# Mutating a nanobody against MazF3

The target is the mRNA interferase MazF3 from Actinomycetes.

Target sequence: MRPIHAAHLDKTRLVLILTREIVRPHLNRVTVAPISSTIRGLSTEVPVGTANGLDHDSVISCDNIVTMPVAALGRHLGYLLPAQEEDLSAAIRAAFDLD

Starting nanobody, numbered sequentially along the chain: EVQLQASGGGLVQAGGSLRLSCAASRSVSRIKSEGWYRQAPGKQRELVASIYLSGFALYPDSVKGRFAISRDNAENTVYLQMNSLKPEDTAVYYCNTLIANDEHFWGQGTQVTVSS

In silico complex, binder last:
């Protein structure tokens, strides 16, 4: 399952780890999608909430995928659940015009 | 062409409940999410509830815990159960289907009026 962490960027944010877990321990940088409590209703958004370890209903924003230093990752909060992988796949395809 | 038909609005006293329905004329392919929006006079349309392919639902804090969205795929129908209604919930409610390329299908609105 893909982990959700706090991330220390310009401010503390929540992020979903996109980098494959099998290679992630060997890397100094990690690709992530930020999580926002602002729900805009876009096809590039993925729903997450308390089942994922969050305090509020939020969205993963696949329009803002970024690669960041592993050292800037903070506390582990939870996971994207297996049933939500289809939502993530659809959002990534929408964000990169892959449909 | 898919048509969405919203129904179930009406006048209700504060603290009451309503159940809205949104029937699609046929099944829709490539659905990203289905949802309900509302618009009060002089305000912008706002999201009230959405449900995704995974069955995950999202609600803004203003309705979380009072409203529940559900889907019946056999009937091509989405429901919004609204409990503990407040005068601030008074609005025209619109159902919506979002598909993968940011295309929205909108139903006609159904008026919900909550009296004190």
């Amino acid at each position: 399952m893909r982990p959700i962490h706090a991330a220390h960027l310009d401010k503390t944010r929540l992020v979903l780890i996109l980098t494959r877990e099998i290679v992630r321990p060997h890397l100094n940088r990690v690709t992530v999608a930020p999580i926002s409590s602002t729900i805009r209703g876009l096809s590039t958004e993925v729903p997450v909430g308390t089942a994922n370890g969050l305090d509020h209903d939020s969205v993963i924003s696949c329009d803002n995928i970024v690669t960041m230093p592993v050292a800037a990752l903070g506390r582990h909060l939870g996971y994207l659940l297996p049933a939500q992988e289809e939502d993530l796949s659809a959002a990534i395809r929408a964000a990169f015009d892959l449909d | 062409e898919v048509q969405l038909q919203a129904s179930g609005g009406g006048l209700v006293q504060a603290g009451g409940s309503l159940r809205l329905s949104c029937a699609a004329s046929r099944s829709v392919s490539r659905i990203k999410s289905e949802g309900w929006y509302r618009q009060a006079p002089g305000k912008q349309r706002e999201l009230v509830a959405s449900i995704y392919l995974s069955g995950f639902a999202l609600y803004p804090d203003s309705v979380k815990g009072r409203f529940a969205i559900s889907r019946d795929n056999a009937e091509n129908t989405v429901y919004l159960q609204m409990n503990s209604l407040k005068p601030e919930d008074t609005a025209v409610y619109y159902c919506n289907t979002l598909i993968a390329n940011d295309e929205h299908f909108w139903g006609q609105g159904t008026q919900v009026t909550v009296s004190s």

All structures and binding outcomes here are computed predictions, not measurements.

## Trial 1: L58D

The binder's Leu58, in CDR2, rests against target Ile39, Pro47 and Asp57. Bearing L58D, the binder is predicted to bind much less strongly than the starting design, which remains the incumbent. No reliable pose emerges. A carboxylate probably suits neither the hydrophobic pair nor the acidic neighbour.

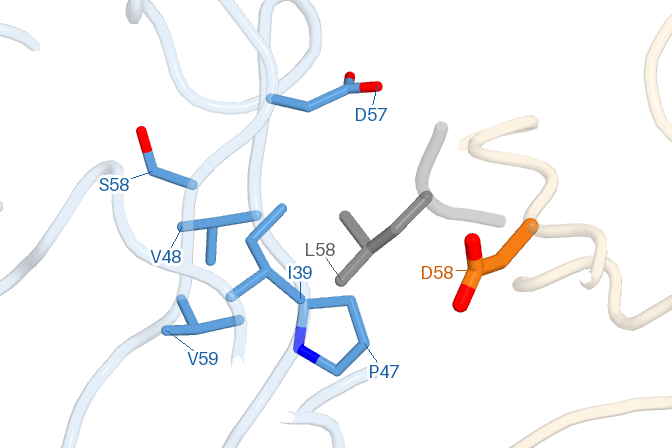
L58D near target Ile39, Pro47 and Asp57, with the old side chain gray, the new one orange and target residues blue. Each close-up shows one of several predicted models, with close polar atoms joined by dashes; some don't hold up in repeat predictions, and the text doesn't count them.

## Trial 2: L98R

Leu98, in the binder's CDR3, lies against target Leu42 and Ser43. What L98R produces is weaker predicted binding, and it is dropped. The binder cannot be placed with confidence; a long, charged side chain may fit poorly against this uncharged stretch of loop.

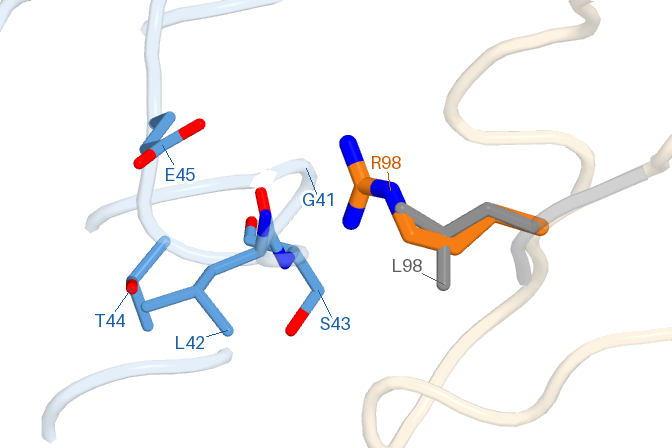
L98R, overlaid on the incumbent's pose, near target Leu42 and Ser43.

## Trial 3: F56Y/I99T

The binder's Phe56, in CDR2, contacts target Pro47, Leu81 and Gln84, while its Ile99, in CDR3, grazes target Ser43. F56Y/I99T yields a binder expected to grip far less firmly than the incumbent. The pose is uncertain, and this trial alone cannot say which mutation is responsible.

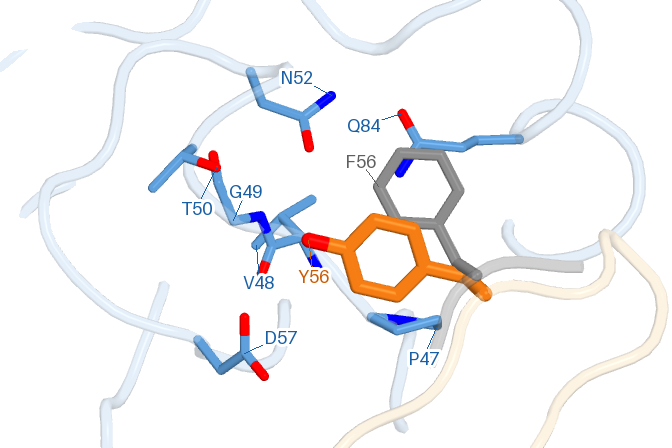
F56Y near target Pro47, Val48, Asp57 and Gln84.

## Trial 4: F56Y

Here only the binder's Phe56 changes, again beside target Pro47, Leu81 and Gln84. With F56Y, the binder is predicted to bind much more strongly, and it becomes the incumbent.

Tyr56 sits against target Pro47 and Val48 and hydrogen-bonds to Asp57 and the backbone of Val48 and Gly49. The hydroxyl probably anchors a ring that previously offered only packing. Elsewhere, binder Ser54 gains target Ala83 and Gln84, and binder Arg30 reaches target Asp99, while the binder's Leu47, Tyr59 and Lys64 give up contacts. The comparison also implicates I99T in the previous trial, though Ile99's faint contact does not explain why.

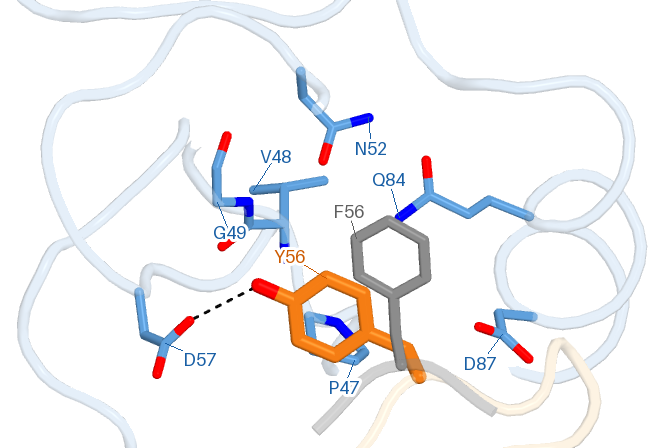
F56Y near target Pro47, Val48, Gly49 and Asp57.

## Trial 5: L58M/L98I

In the incumbent, binder Leu58 touches target Pro47 and Asp57, and binder Leu98 touches target Ser43. L58M/L98I produces far weaker predicted binding and is discarded. No dependable pose is found. Both replacements remain hydrophobic, so shape may matter at one or both sites.

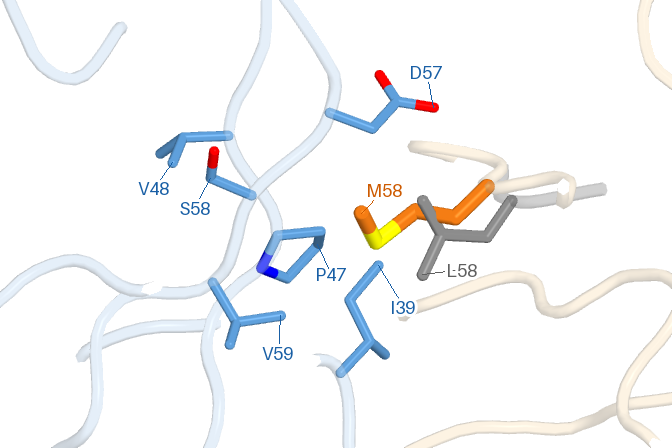
L58M near target Ile39, Pro47 and Asp57.

## Trial 6: I31V/K32I

In CDR1, binder Ile31 brushes target Ala90. Binder Lys32 contacts target Ser43 and Ala90, hydrogen-bonds to the Ala90 backbone and forms a salt bridge with Asp99, but also lies near the target's positive Arg93. I31V/K32I yields a binder predicted to grip more firmly, and both mutations join the incumbent.

Val31 still only brushes Ala90, while Ile32 keeps the packing on Ser43 and Ala90. In CDR3, binder Ala100 now meets target Ala94 and binder Asn101 makes a backbone hydrogen bond with target Ser43; Arg30 loses its packing on target Asp99. Relief of repulsion from Arg93 may outweigh the lost polar bonds, although neither mutation is isolated.

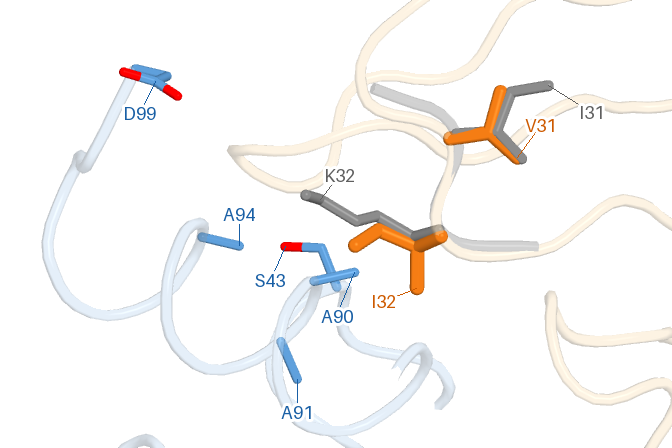
I31V/K32I near target Ser43, Ala90, Ala94 and Asp99.

## Trial 7: S54D

The binder's Ser54, in CDR2, nestles against target Ala83 and Gln84 and hydrogen-bonds to Asp87. Bearing S54D, the binder is expected to bind much less strongly, so serine stays. There is no trustworthy pose. Aspartate would put extra bulk and negative charge against an acidic helix, a likely cause.

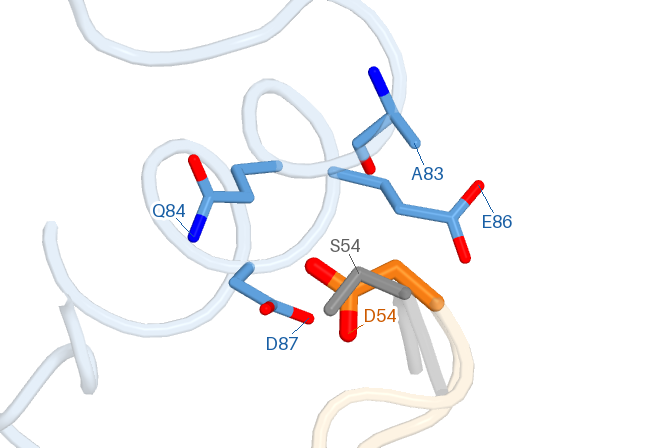
S54D, overlaid on the incumbent's pose, near target Ala83, Gln84, Glu86 and Asp87.

## Trial 8: Y56S/D102N

Binder Tyr56 engages target Pro47, Val48, Gly49 and Asp57; binder Asp102, in CDR3, touches target Leu42 and hydrogen-bonds to Ser43. What Y56S/D102N produces is weaker predicted binding, and the incumbent stands.

Asn102 preserves the aspartate's contacts, but Ser56 retains none of the tyrosine's and hydrogen-bonds to target Gln84 instead. Binder Leu58 loses target Asp57, while Arg30 gains a salt bridge with target Asp99. Losing the ring is the likelier cause, though the mutations are not separated.

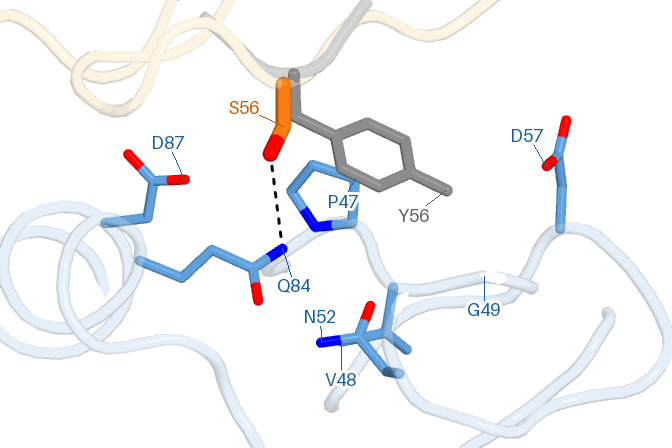
Y56S near target Pro47, Val48, Asp57 and Gln84.

## Trial 9: I32L

The binder's Ile32 lies against target Ser43 and Ala90. I32L yields a binder predicted to grip less firmly, and it is not kept. Leucine touches the same residues, so the contacts offer no explanation. Branching at the beta carbon, which leucine lacks, may help the fit.

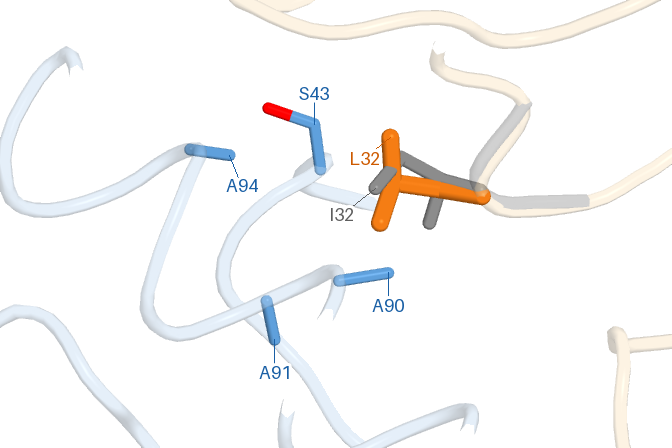
I32L near target Ser43, Ala90 and Ala94.

## Trial 10: L53F

Binder Leu53, in CDR2, leans on target Glu86 and makes a backbone hydrogen bond with Asp87. With L53F, the binder is predicted to bind less strongly, so leucine stays. Phe53 keeps both interactions, and binder Tyr56 adds packing on target Gly49, leaving the decline unexplained by the contacts.

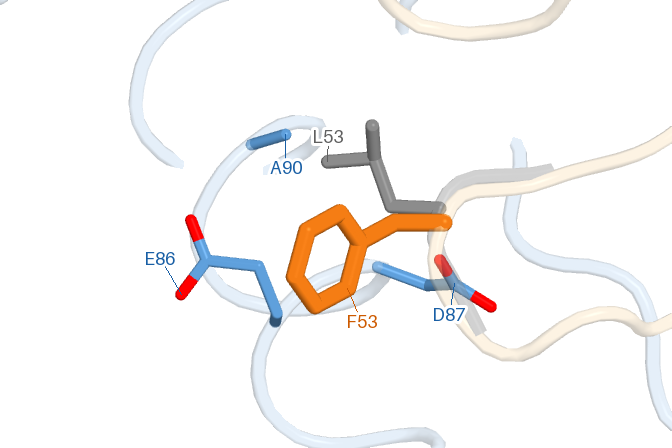
L53F near target Glu86, Asp87 and Ala90.

## Trial 11: I32T

Binder Ile32, against target Ser43 and Ala90, now becomes threonine. I32T leaves predicted binding about unchanged, and the incumbent keeps isoleucine. Thr32 holds the same packing, although binder Asn101 loses its hydrogen bond to Ser43. Since threonine is tolerated and leucine costs something, beta-branching seems more important here than hydrophobicity.

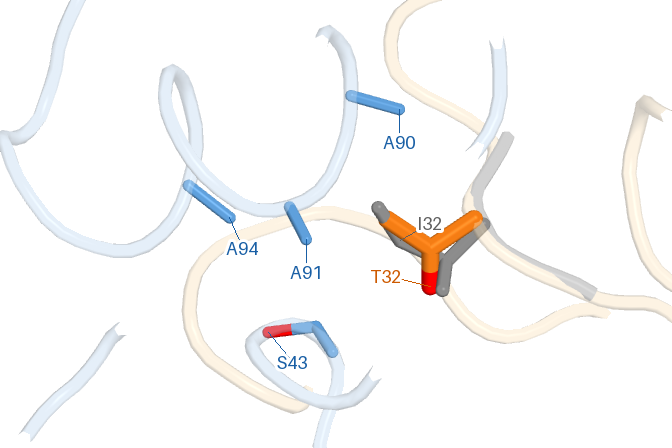
I32T near target Ser43, Ala90 and Ala94.

## Trial 12: R30Q/L53K

The binder's Arg30, in CDR1, only skims target Asp99, while its Leu53 engages target Glu86 and Asp87. R30Q/L53K yields a binder expected to grip less firmly, and neither mutation is retained.

Gln30 has no persistent contact. Lys53 reproduces leucine's interactions but forms no salt bridge with either acid, and binder Tyr56 again picks up target Gly49. The new charge apparently goes unused, but either mutation could account for the loss.

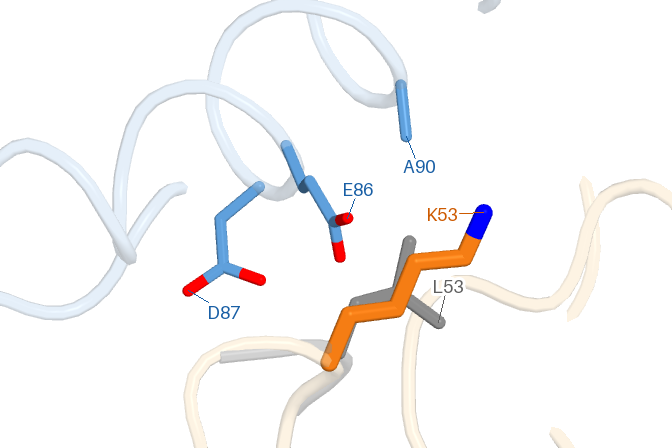
L53K near target Glu86 and Asp87.

## Trial 13: L53V/S54Y

Binder Leu53 and Ser54 together cover target Ala83, Gln84, Glu86 and Asp87. Bearing L53V/S54Y, the binder is predicted to bind far less strongly and is set aside. No convincing pose results. Tyrosine may be too large for serine's place against the helix, though valine could also contribute.

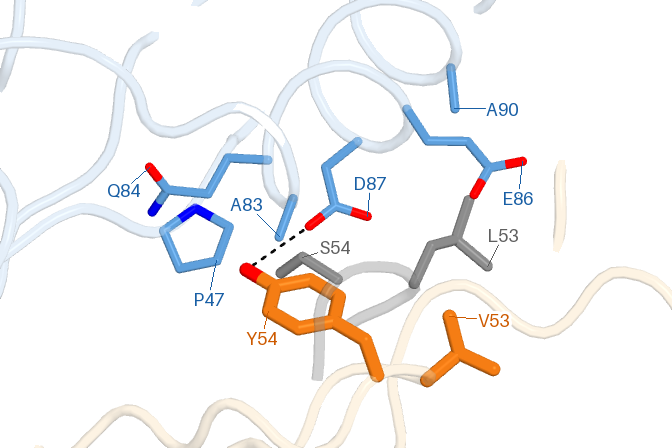
L53V/S54Y near target Ala83, Gln84, Glu86 and Asp87.

## Trial 14: Y52W/I99T

Binder Tyr52, in CDR2, rests on target Pro47, and binder Ile99 grazes target Ser43. What Y52W/I99T produces is much weaker predicted binding, leaving the incumbent in place.

Trp52 contacts target Glu45 as well as Pro47, Thr99 still grazes Ser43, and Arg30 gains a salt bridge with target Asp99. However, binder Ser54 loses target Ala83 and Gln84, and Tyr56 loses its hydrogen bond to target Asp57. The larger ring may displace CDR2, but I99T is already suspect.

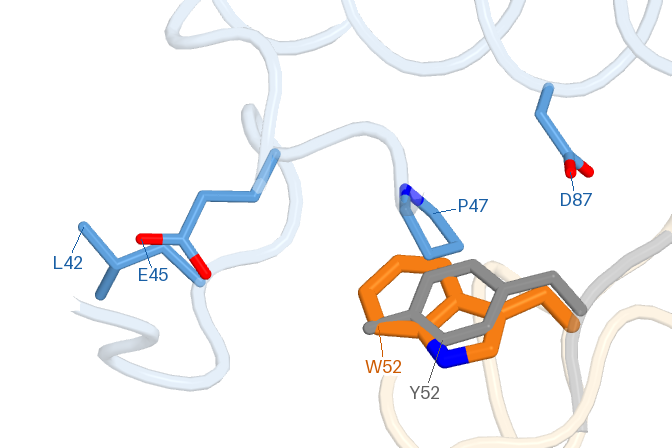
Y52W near target Glu45 and Pro47.

## Trial 15: L58K

The binder's Leu58 spans target Ile39, Pro47 and Asp57 in the incumbent. L58K yields a binder predicted to grip less firmly, and it is dropped. Lys58 touches only Pro47, with no salt bridge to Asp57, and binder Tyr56 loses its bond to that aspartate. With both charges disfavored, the site seems to want leucine's hydrophobic packing.

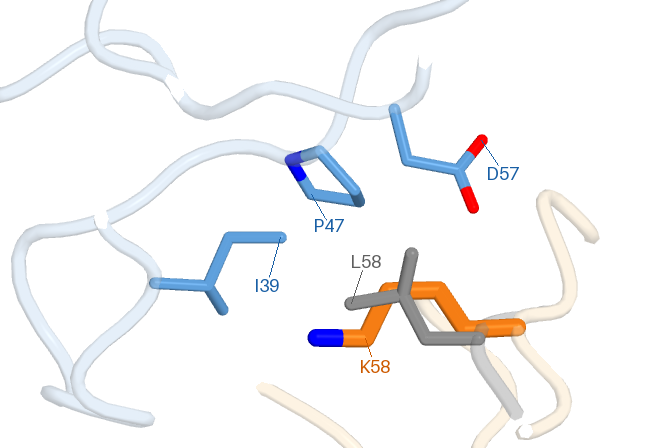
L58K near target Ile39, Pro47 and Asp57.

## Trial 16: Y52W

Binder Tyr52, on target Pro47, now changes alone. With Y52W, the binder is predicted to bind much less strongly, so tyrosine stays. Trp52 still contacts Pro47, but binder Ser54 loses target Ala83. Tryptophan is thus enough for a large loss without I99T, perhaps by crowding CDR2, though so small a change in contacts hardly explains the size.

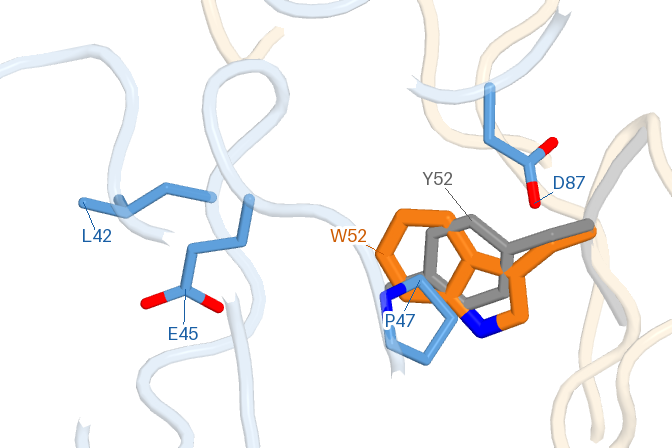
Y52W near target Leu42, Glu45, Pro47 and Asp87.

## The resulting design

The best design carries I31V/K32I/F56Y. It is predicted to bind far more strongly than the starting nanobody, with a confidently modelled interface.

Final sequence: EVQLQASGGGLVQAGGSLRLSCAASRSVSRVISEGWYRQAPGKQRELVASIYLSGYALYPDSVKGRFAISRDNAENTVYLQMNSLKPEDTAVYYCNTLIANDEHFWGQGTQVTVSS

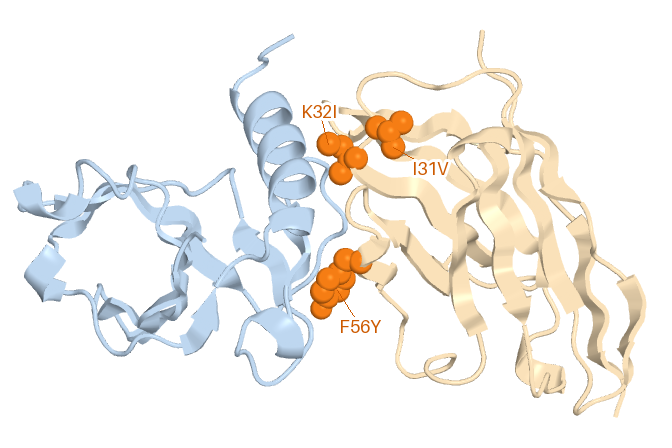
The final complex, with the target pale blue, the binder pale orange and the side chains that differ from the start as orange spheres.

## What this target wants

The predictions favor a CDR2 that gathers binder Tyr52, Tyr56 and Leu58 around target Pro47. Position 56 is best served by tyrosine, whose ring packs while its hydroxyl can reach nearby polar groups. Position 52 prefers tyrosine to tryptophan, and 58 prefers leucine to either charge. Framework Lys64 adds a salt bridge with target Asp57.

Against the helix bearing target Asp87, the predictions favor leucine at binder position 53 and a small hydrogen-bonding serine at 54. Near target Ser43 and Ala90, binder position 32 does best with an uncharged, beta-branched residue, isoleucine or threonine. CDR3 holds target Ser43 through Leu98, Asn101 and Asp102, with Ala100 against target Ala94.

The modelled results argue against aspartate at binder positions 54 and 58, larger rings at 52 and 53, arginine at 98 and probably threonine at 99. Lysines placed beside the target's acids form no salt bridge at 53 or 58, so fit appears a better guide than charge matching alone.